Student: What is the target here, and which nanobody do we start from?

Tutor: The target is UPF0225 protein G3446_18985, a bacterial protein from an uncharacterised family; the chain shown may be just one domain of it. No laboratory measurement stands behind anything we discuss: a structure prediction model builds every complex, and its own rating of the interface decides each effect.

Student: Then here are the two sequences, each numbered straight along its chain.

Target: MKTAACPCGSGSAYADCCGRFIDAQAIPETAEDLMRSRYVAYAKARTCYLSATWHPSTRPADLSPDPAIRWIGLKILSSEAGGPADSQGWVEFVARYKVQGRAHRLQERSYFLREQGRWLYVSGDFGAD
Starting nanobody: QVQLQESGGGLVQAGGSLRVSCAASGRTSNIYAMAWFRQAPGKEREFLAAMRIGFVKYYGDSVRGRFTISRDYAKNSVDLQLDGLRPEDTAVYYCAASQSSSSFRNTDTYLYWGQGTQVTVSS

The predicted pose of the binder on its target:
Amino acid sequence: MKTAACPCGSGSAYADCCGRFIDAQAIPETAEDLMRSRYVAYAKARTCYLSATWHPSTRPADLSPDPAIRWIGLKILSSEAGGPADSQGWVEFVARYKVQGRAHRLQERSYFLREQGRWLYVSGDFGAD
Amino acid sequence: QVQLQESGGGLVQAGGSLRVSCAASGRTSNIYAMAWFRQAPGKEREFLAAMRIGFVKYYGDSVRGRFTISRDYAKNSVDLQLDGLRPEDTAVYYCAASQSSSSFRNTDTYLYWGQGTQVTVSS
Repeated sequence: MKTAACPCGSGSAYADCCGRFIDAQAIPETAEDLMRSRYVAYAKARTCYLSATWHPSTRPADLSPDPAIRWIGLKILSSEAGGPADSQGWVEFVARYKVQGRAHRLQERSYFLREQGRWLYVSGDFGAD
Repeated sequence: QVQLQESGGGLVQAGGSLRVSCAASGRTSNIYAMAWFRQAPGKEREFLAAMRIGFVKYYGDSVRGRFTISRDYAKNSVDLQLDGLRPEDTAVYYCAASQSSSSFRNTDTYLYWGQGTQVTVSS
């Protein structure tokens, strides 16, 4: 039985953190929980989860994660709204990844909507500065 | 300060294939997405395909199934493979880069543009 830490960097075991959403039936209650789970889904190539948590207006037609990418860390910088009582929210984060031995970083401020009780990823851009 | 340079355009017969490439240079760490558009004379620029970090791909409806966007890490380029070409695919093909993913189909999303490469499809 593995008790590995969640790749999202929360400090909790995967099964008690993002695994609740990706591998089981729990639904993220906040935009941040969804964002963390989507990062982990990228890291684990869980494309059905990514597609199911994508807002239909922006959902890609072709979701083919590149196996050459290794995600190596996530840090949440800030959140705006996105709580259990909200219908929209923003989460800013830095994700780090490696390709062909070189490290890269992605800083994004992601936008989320809550529809029919589910948080959905809509879009993102670079964060402030 | 990102510079984009397209290459690979040319003349091809209908039904043929062509690969256009977009090399990015400068401060490329700030690029969130790269896209291909085309513009025929007298028409607006048309969205063809986009690829964001995490390698999610988007395609325009008119080219889905015929065009394929990909990343060449060795060349630091984003390529568009054009298959099943038709005379109506004749256009200048433009590479674009964005720091945002808000609207991949909207030209206003893209801050940086290349000079374009001509693709001409003869019957």

Student: What does the site look like?

Tutor: It is mixed. One part of the target is greasy and aromatic: Tyr42, Trp54, Pro60, Leu63, Tyr97 and Leu106. Acidic residues, Asp62, Asp66 and Glu108, sit among these. The chain's end adds Gly124 and Phe126, whose backbones pair with the binder. In the starting model, CDR2 covers most of the greasy part, Tyr32 in CDR1 reaches Leu106, Glu108 and Phe126, and Gln99 and Ser101 in CDR3 pair with the chain's end.

Student: Let me begin in CDR2. Statement: Gly54Thr would impair recognition of the target. True?

Tutor: Not true; recognition is predicted to hold steady, so the baseline stays as it is. Gly54 only grazes target Tyr42 and Trp71. Thr54 makes firmer contact with Tyr42, probably because it has a side chain to offer, but binder Gln99 loses its packing on target Phe126.

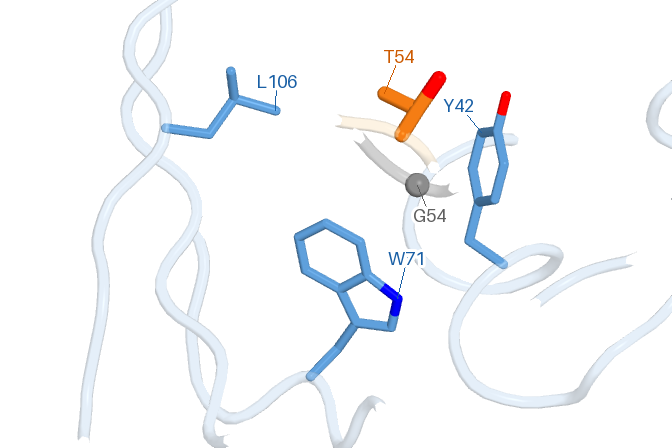
Close-up of Gly54Thr, with the old side chain gray, the new one orange, and target residues Tyr42, Trp71 and Leu106 blue. These views use one predicted model apiece and draw its polar contacts as dashes; the text goes by what most predictions agree on, which may be fewer bonds.

Student: I would be grateful to learn whether the Val56Pro mutant, also in CDR2, is expected to keep, gain or lose binding.

Tutor: It is likely to keep it, and the baseline is unchanged. Val56 sits against target Tyr42, Trp54, Pro60 and Leu63. Pro56 holds all but Tyr42, which binder Phe55 now touches instead. Both side chains are small and nonpolar, which may be why the swap is tolerated.

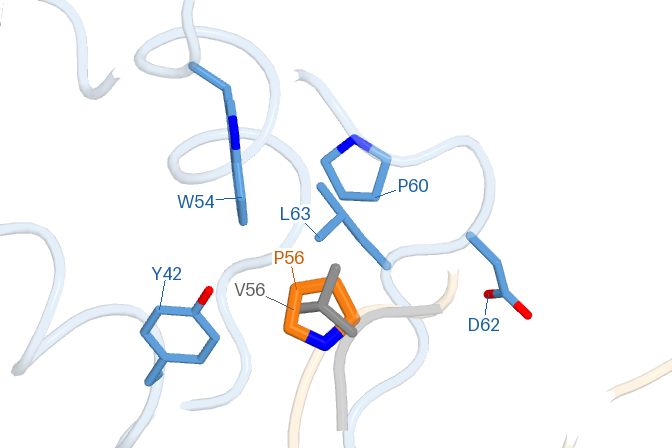
Close-up of Val56Pro beside target residues Tyr42, Trp54, Pro60, Asp62 and Leu63.

Student: Does the Ser29Met/Ser102Gln mutant, one swap in CDR1 and one in CDR3, outperform the baseline at binding?

Tutor: No, the two are predicted to perform alike, and neither swap is kept. Residue 29 has no steady target contact before or after. Residue 102 lies at the edge, brushing target Ser123 and Gly124 as serine and also Asp125 as glutamine. With so little contact at either position, a small effect is unsurprising.

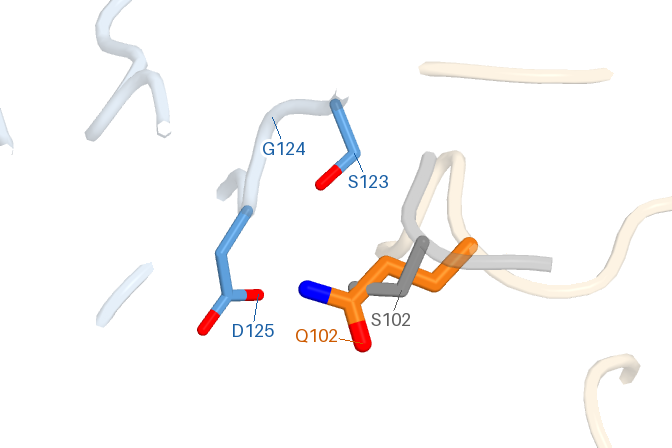
Close-up of Ser102Gln beside target residues Ser123, Gly124 and Asp125.

Student: If Ser29Asn/Gln99Arg were made, would binding to the target suffer?

Tutor: No, it is expected to hold steady, and the baseline stands. Asn29 still touches nothing. In CDR3, Gln99 pairs backbone to backbone with target Phe126 and packs on it; Arg99 merely brushes Asp125 and Phe126. Lys57 also loses its contacts with target Asp62. The contacts thin out without a matching drop in the prediction, and they don't explain why.

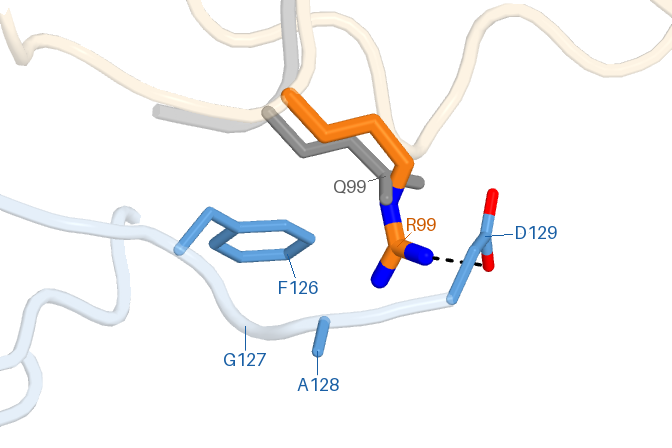
Close-up of Gln99Arg beside target residues Phe126, Gly127, Ala128 and Asp129.

Student: How does Tyr32Arg/Gly54Leu/Phe55Val/Ser101Glu change affinity for the target? That is one swap in CDR1, two in CDR2 and one in CDR3.

Tutor: It probably lowers it, so the baseline stays. The model no longer places this mutant with confidence, so the new side chains' contacts can't be read. At stake are Tyr32's contacts with target Leu106, Glu108 and Phe126, Phe55's with Asp66 and Ile69, and Ser101's hydrogen bonds to Gly124. Losing the aromatic ring at 32 may hurt, but four swaps together can't show which one matters.

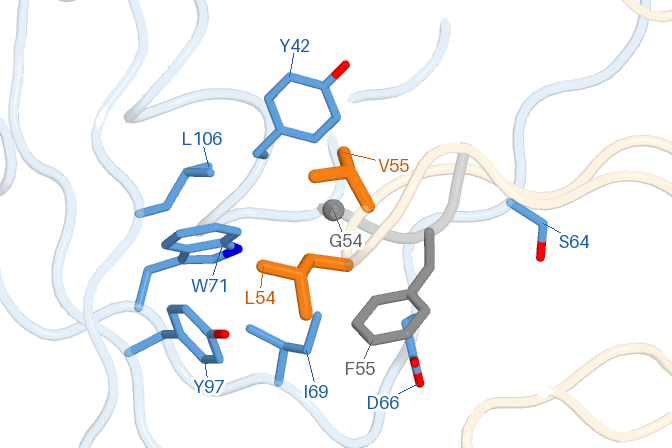
Close-up of Gly54Leu and Phe55Val beside target residues Tyr42, Ser64, Asp66, Ile69, Trp71, Tyr97 and Leu106.

Student: Back to position 56 in CDR2. Statement: Val56Met would impair recognition of the target. True?

Tutor: Not true; recognition is predicted to stay about level, and Val56 remains in the baseline. Met56 touches the same four target residues as valine: Tyr42, Trp54, Pro60 and Leu63. It is longer but still nonpolar, which plausibly suits this greasy patch equally well.

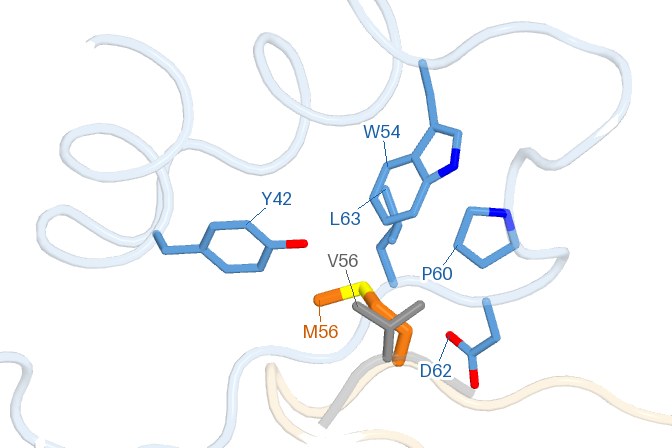
Close-up of Val56Met beside target residues Tyr42, Trp54, Pro60, Asp62 and Leu63.

Student: I wonder whether Gly54Ser/Tyr58Arg/Tyr59Ala/Ser101Thr, three swaps in CDR2 and one in CDR3, is expected to keep, gain or lose binding.

Tutor: It is likely to lose binding, and the baseline is retained. Again the model finds no placement it trusts. In the baseline, Tyr58 lies on target Pro60, Tyr59 lies on Asp62, and Ser101 hydrogen-bonds to Gly124. Removing two aromatic rings at once may be costly, though this mutant can't separate them from the other swaps.

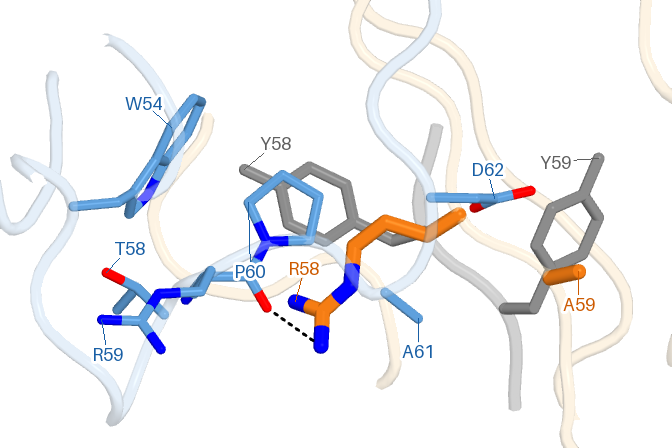
Close-up of Tyr58Arg and Tyr59Ala beside target residues Trp54, Thr58, Arg59, Pro60, Ala61 and Asp62.

Student: Does the Phe55Ala mutant, in CDR2, outperform the baseline at binding?

Tutor: No, they are predicted to perform alike, so Phe55 stays. Phe55 packs on target Asp66 and Ile69. Ala55 gives up Ile69 but keeps Asp66 and gains a backbone pairing with Ser64, while neighbouring Ile53 reaches target Trp71. Those gains may offset the lost ring.

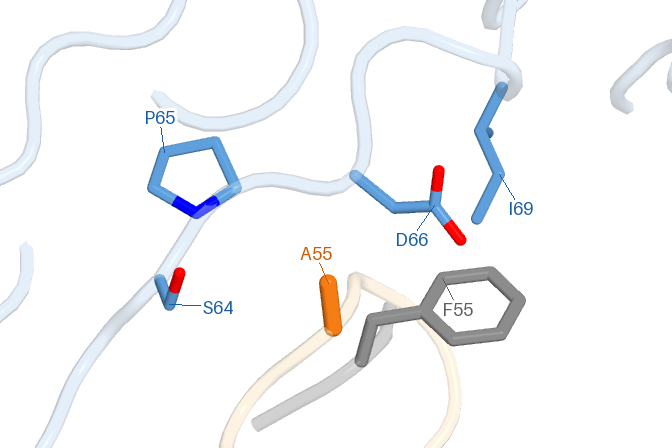
Close-up of Phe55Ala beside target residues Ser64, Pro65, Asp66 and Ile69.

Student: If Gly54Thr/Ser102Arg were made, in CDR2 and CDR3, would binding suffer?

Tutor: No, it is modelled as holding steady, and neither swap is carried forward. Thr54 packs on target Tyr42 and Trp71, which glycine only grazes. Arg102 loses even serine's light touch on Ser123 and Gly124. Elsewhere, Lys57 forms a salt bridge with target Asp62, yet the overall prediction barely moves.

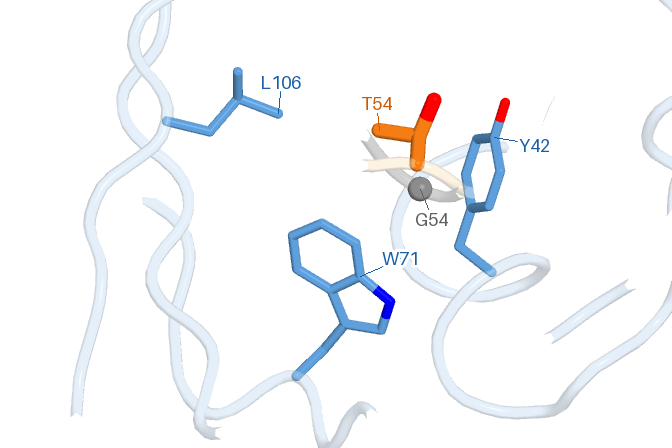
Close-up of Gly54Thr, from the double mutant, beside target residues Tyr42, Trp71 and Leu106.

Student: How does Ile31Arg/Val56Pro/Gln99Leu/Ser101Thr change affinity for the target? It touches all three CDRs.

Tutor: It probably raises it, and all four swaps enter the baseline. The binder's pose shifts. In CDR1, Ile31 barely meets target Phe126, whereas Arg31 forms a salt bridge with Asp129, a natural match of opposite charges. Pro56 keeps Trp54, Pro60 and Leu63. Leu99 keeps its backbone pairing with Phe126 and packs on Gly127; Thr101 keeps its bonds to Gly124 and adds packing on Phe126. Tyr32 lets go of Leu106, Glu108 and Phe126. The gain belongs to the set, not to any one swap.

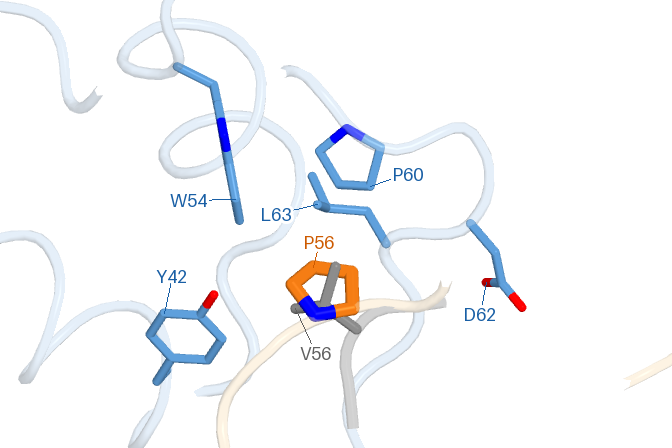
Close-up of Val56Pro, from the quadruple mutant, beside target residues Tyr42, Trp54, Pro60, Asp62 and Leu63.

Student: On that new baseline, consider this statement: Gly54Thr/Phe104Ile, in CDR2 and CDR3, would impair recognition of the target. True?

Tutor: Not true; recognition is predicted to improve greatly, and both swaps are kept. Gly54's backbone hydrogen-bonds to target Tyr42; Thr54 instead packs on Trp71 and Leu106. Residue 104 has no steady target contact either way. Around them, Tyr32 and Tyr112 gain hydrogen bonds to target Asp129, and Ser100 gains one to Gly124's backbone. Those polar contacts may account for part of the gain, but the two swaps can't be told apart.

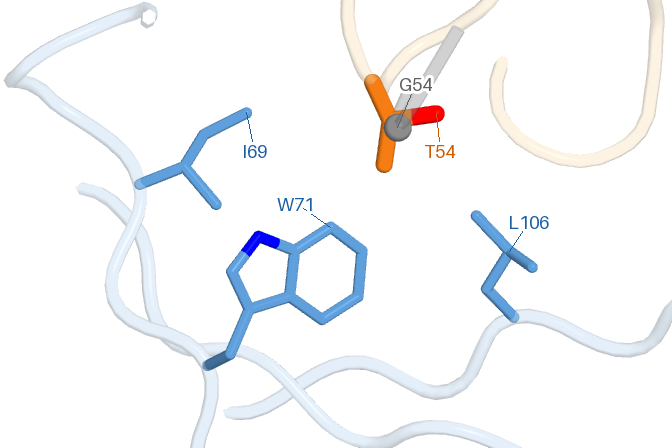
Close-up of Gly54Thr, from the second double mutant to carry it, beside target residues Ile69, Trp71 and Leu106.

Student: Is the Phe55Met mutant, in CDR2, expected to keep, gain or lose binding?

Tutor: It is likely to keep it, and Phe55 remains. In this baseline, Phe55 packs only on target Tyr42, and Met55 just skims it. A side chain with so few contacts probably has little to lose.

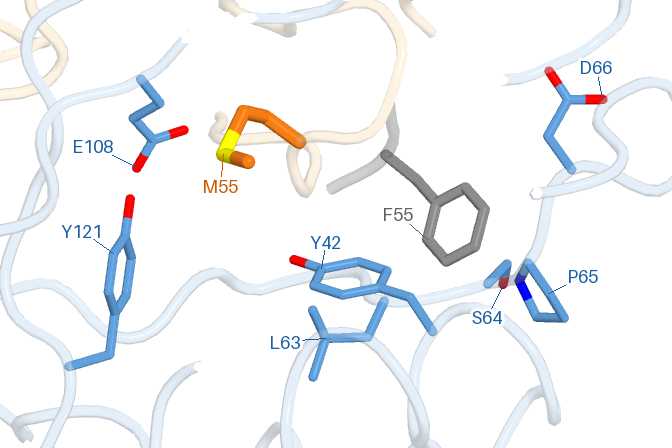
Close-up of Phe55Met beside target residues Tyr42, Leu63, Ser64, Pro65, Asp66, Glu108 and Tyr121.

Student: Does the Arg52Leu mutant outperform the baseline? Arg52 in CDR2 looks well connected.

Tutor: Yes, it is predicted to outperform, and Leu52 is carried forward. Arg52 does have a salt bridge with target Glu108, a hydrogen bond to Gln107's backbone, and packing on Leu106 and Phe126. Leu52 gives these up and packs on Trp54, where a nonpolar side chain plausibly fits well. Nearby, Ile53 gains Leu106, Phe55 gains Leu63, and Tyr58 gains a hydrogen bond to Thr58's backbone.

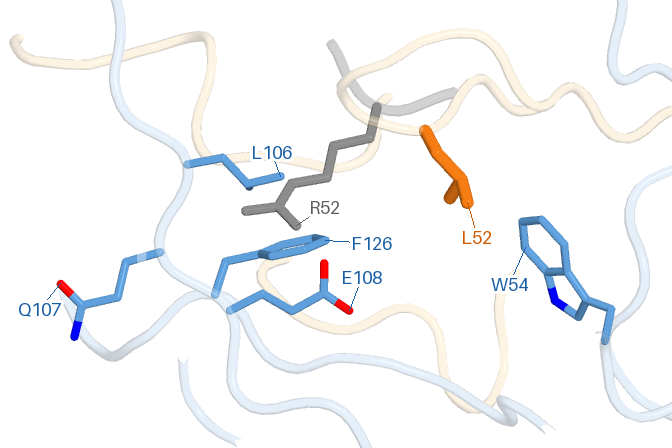
Close-up of Arg52Leu beside target residues Trp54, Leu106, Gln107, Glu108 and Phe126.

Student: If Thr54Ser/Tyr58Val were made, both in CDR2, would binding to the target suffer?

Tutor: Yes, it is predicted to suffer badly, so the baseline keeps Thr54 and Tyr58. Ser54 still packs on target Trp71, as threonine does. Tyr58 hydrogen-bonds to Thr58's backbone and packs on Arg59 and Pro60; Val58 keeps only Pro60. Valine has neither ring nor hydroxyl, which may explain much of the fall, though the swaps come as a pair.

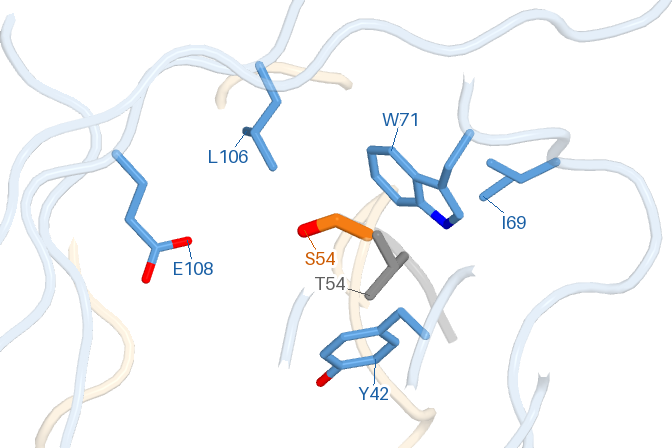
Close-up of Thr54Ser beside target residues Tyr42, Ile69, Trp71, Leu106 and Glu108.

Student: How does Arg31Phe, in CDR1, change affinity for the target?

Tutor: It probably lowers it a great deal, and Arg31 stays. Arg31 forms a salt bridge with target Asp129 and hydrogen bonds to the backbones of Phe126 and Ala128. Phe31 has no steady target contact, and Tyr32 also loses its hydrogen bond to Asp129. Phenylalanine carries no charge to pair with the aspartate, which likely matters here.

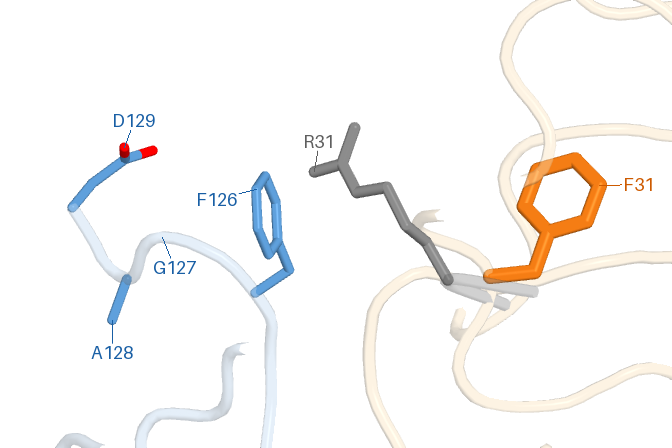
Close-up of Arg31Phe beside target residues Phe126, Gly127, Ala128 and Asp129.

Student: Statement: Ile53Pro, in CDR2, would impair recognition of the target. True?

Tutor: Not true; recognition is predicted to improve, and Pro53 joins the baseline. Pro53 packs on target Leu106 and Phe126, just as isoleucine does. Elsewhere, Arg27 gains a salt bridge with Asp129, while framework Tyr73 loses its contacts with Asp66 and Ala68. Proline's stiffness may help, but the contacts don't settle it.

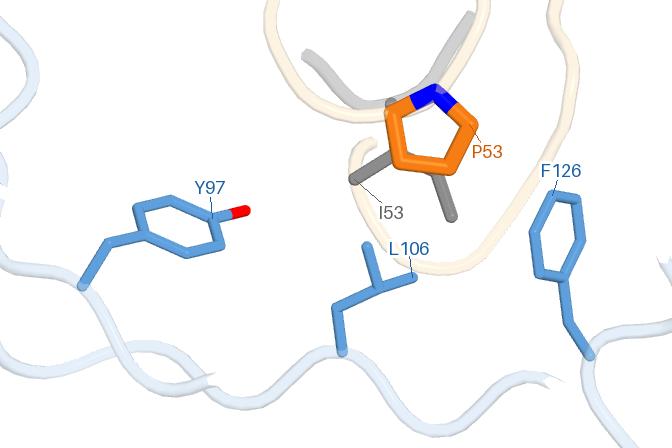
Close-up of Ile53Pro beside target residues Tyr97, Leu106 and Phe126.

Student: Phe55 now has more neighbours. Would the Phe55Thr mutant keep, gain or lose binding?

Tutor: It is likely to keep it, and Phe55 stays in place. Phe55 packs on target Tyr42, Leu63, Ser64, Pro65 and Asp66; the smaller Thr55 touches only Asp66. Even so, the prediction hardly changes, so those extra contacts seem to add little.

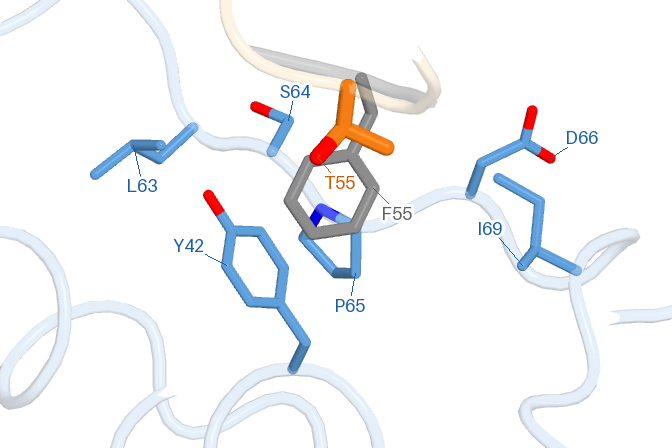
Close-up of Phe55Thr beside target residues Tyr42, Leu63, Ser64, Pro65, Asp66 and Ile69.

Student: Does the Tyr58Arg mutant, a single swap in CDR2, outperform the baseline?

Tutor: No, it is predicted to underperform by a wide margin, and Tyr58 is retained. Tyr58 hydrogen-bonds to target Thr58's backbone and packs on Thr58, Arg59 and Pro60. With Arg58 the model has no placement it trusts. Arginine lacks the aromatic ring and brings a positive charge close to target Arg59, a plausible reason for the loss.

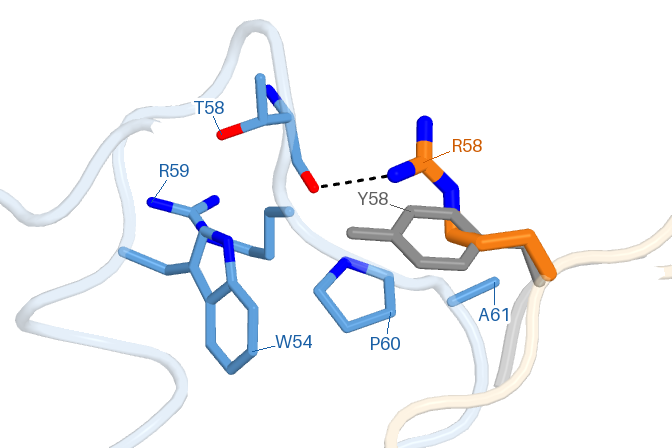
Close-up of Tyr58Arg beside target residues Trp54, Thr58, Arg59, Pro60 and Ala61.

Student: So which design is the overall best?

Tutor: The baseline that includes Ile53Pro. Compared with the start, it carries Ile31Arg, Arg52Leu, Ile53Pro, Gly54Thr, Val56Pro, Gln99Leu, Ser101Thr and Phe104Ile, and it is predicted to bind far better. Whether it truly binds is unknown.

Final nanobody: QVQLQESGGGLVQAGGSLRVSCAASGRTSNRYAMAWFRQAPGKEREFLAAMLPTFPKYYGDSVRGRFTISRDYAKNSVDLQLDGLRPEDTAVYYCAASLSTSSIRNTDTYLYWGQGTQVTVSS

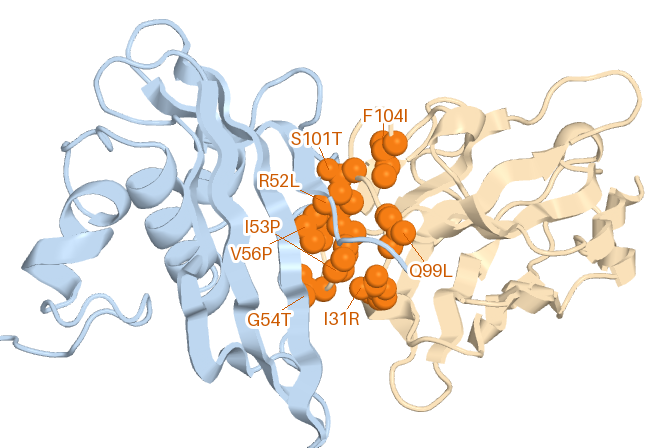
The whole final complex, with the target pale blue, the binder pale orange, and the side chains that differ from the start shown as orange spheres.

Student: What does this target want from a binder?

Tutor: The predictions favor three things. First, a positive charge at position 31 to meet target Asp129: replacing Arg31 with phenylalanine alone is very costly. Tyr32, Tyr112 and Arg27 also reach Asp129 in the final model, though none of them is tested alone there.

Second, a tyrosine at 58, over target Thr58, Arg59 and Pro60. Arginine alone fails badly there, and valine fails alongside another swap.

Third, compact nonpolar side chains along CDR2: leucine at 52 near Trp54, and proline at 53 on Leu106 and Phe126. Position 56 accepts valine, proline or methionine against Trp54, Pro60 and Leu63.

Student: And the remaining positions?

Tutor: Threonine at 54 is neutral alone in the starting design and part of a large gain later, so its own share is uncertain. Position 55 is forgiving: alanine, methionine and threonine each match phenylalanine. In CDR3, Leu99 and Thr101 keep the backbone pairing with Phe126 and Gly124, but their swaps arrive in groups, so their value isn't isolated. Positions 29 and 102 matter little in the swaps tried.

What to avoid, then, is losing the charge at 31 or the tyrosine at 58. Nor should you judge a side chain by its number of contacts: Arg52 has many, yet leucine is predicted to do better.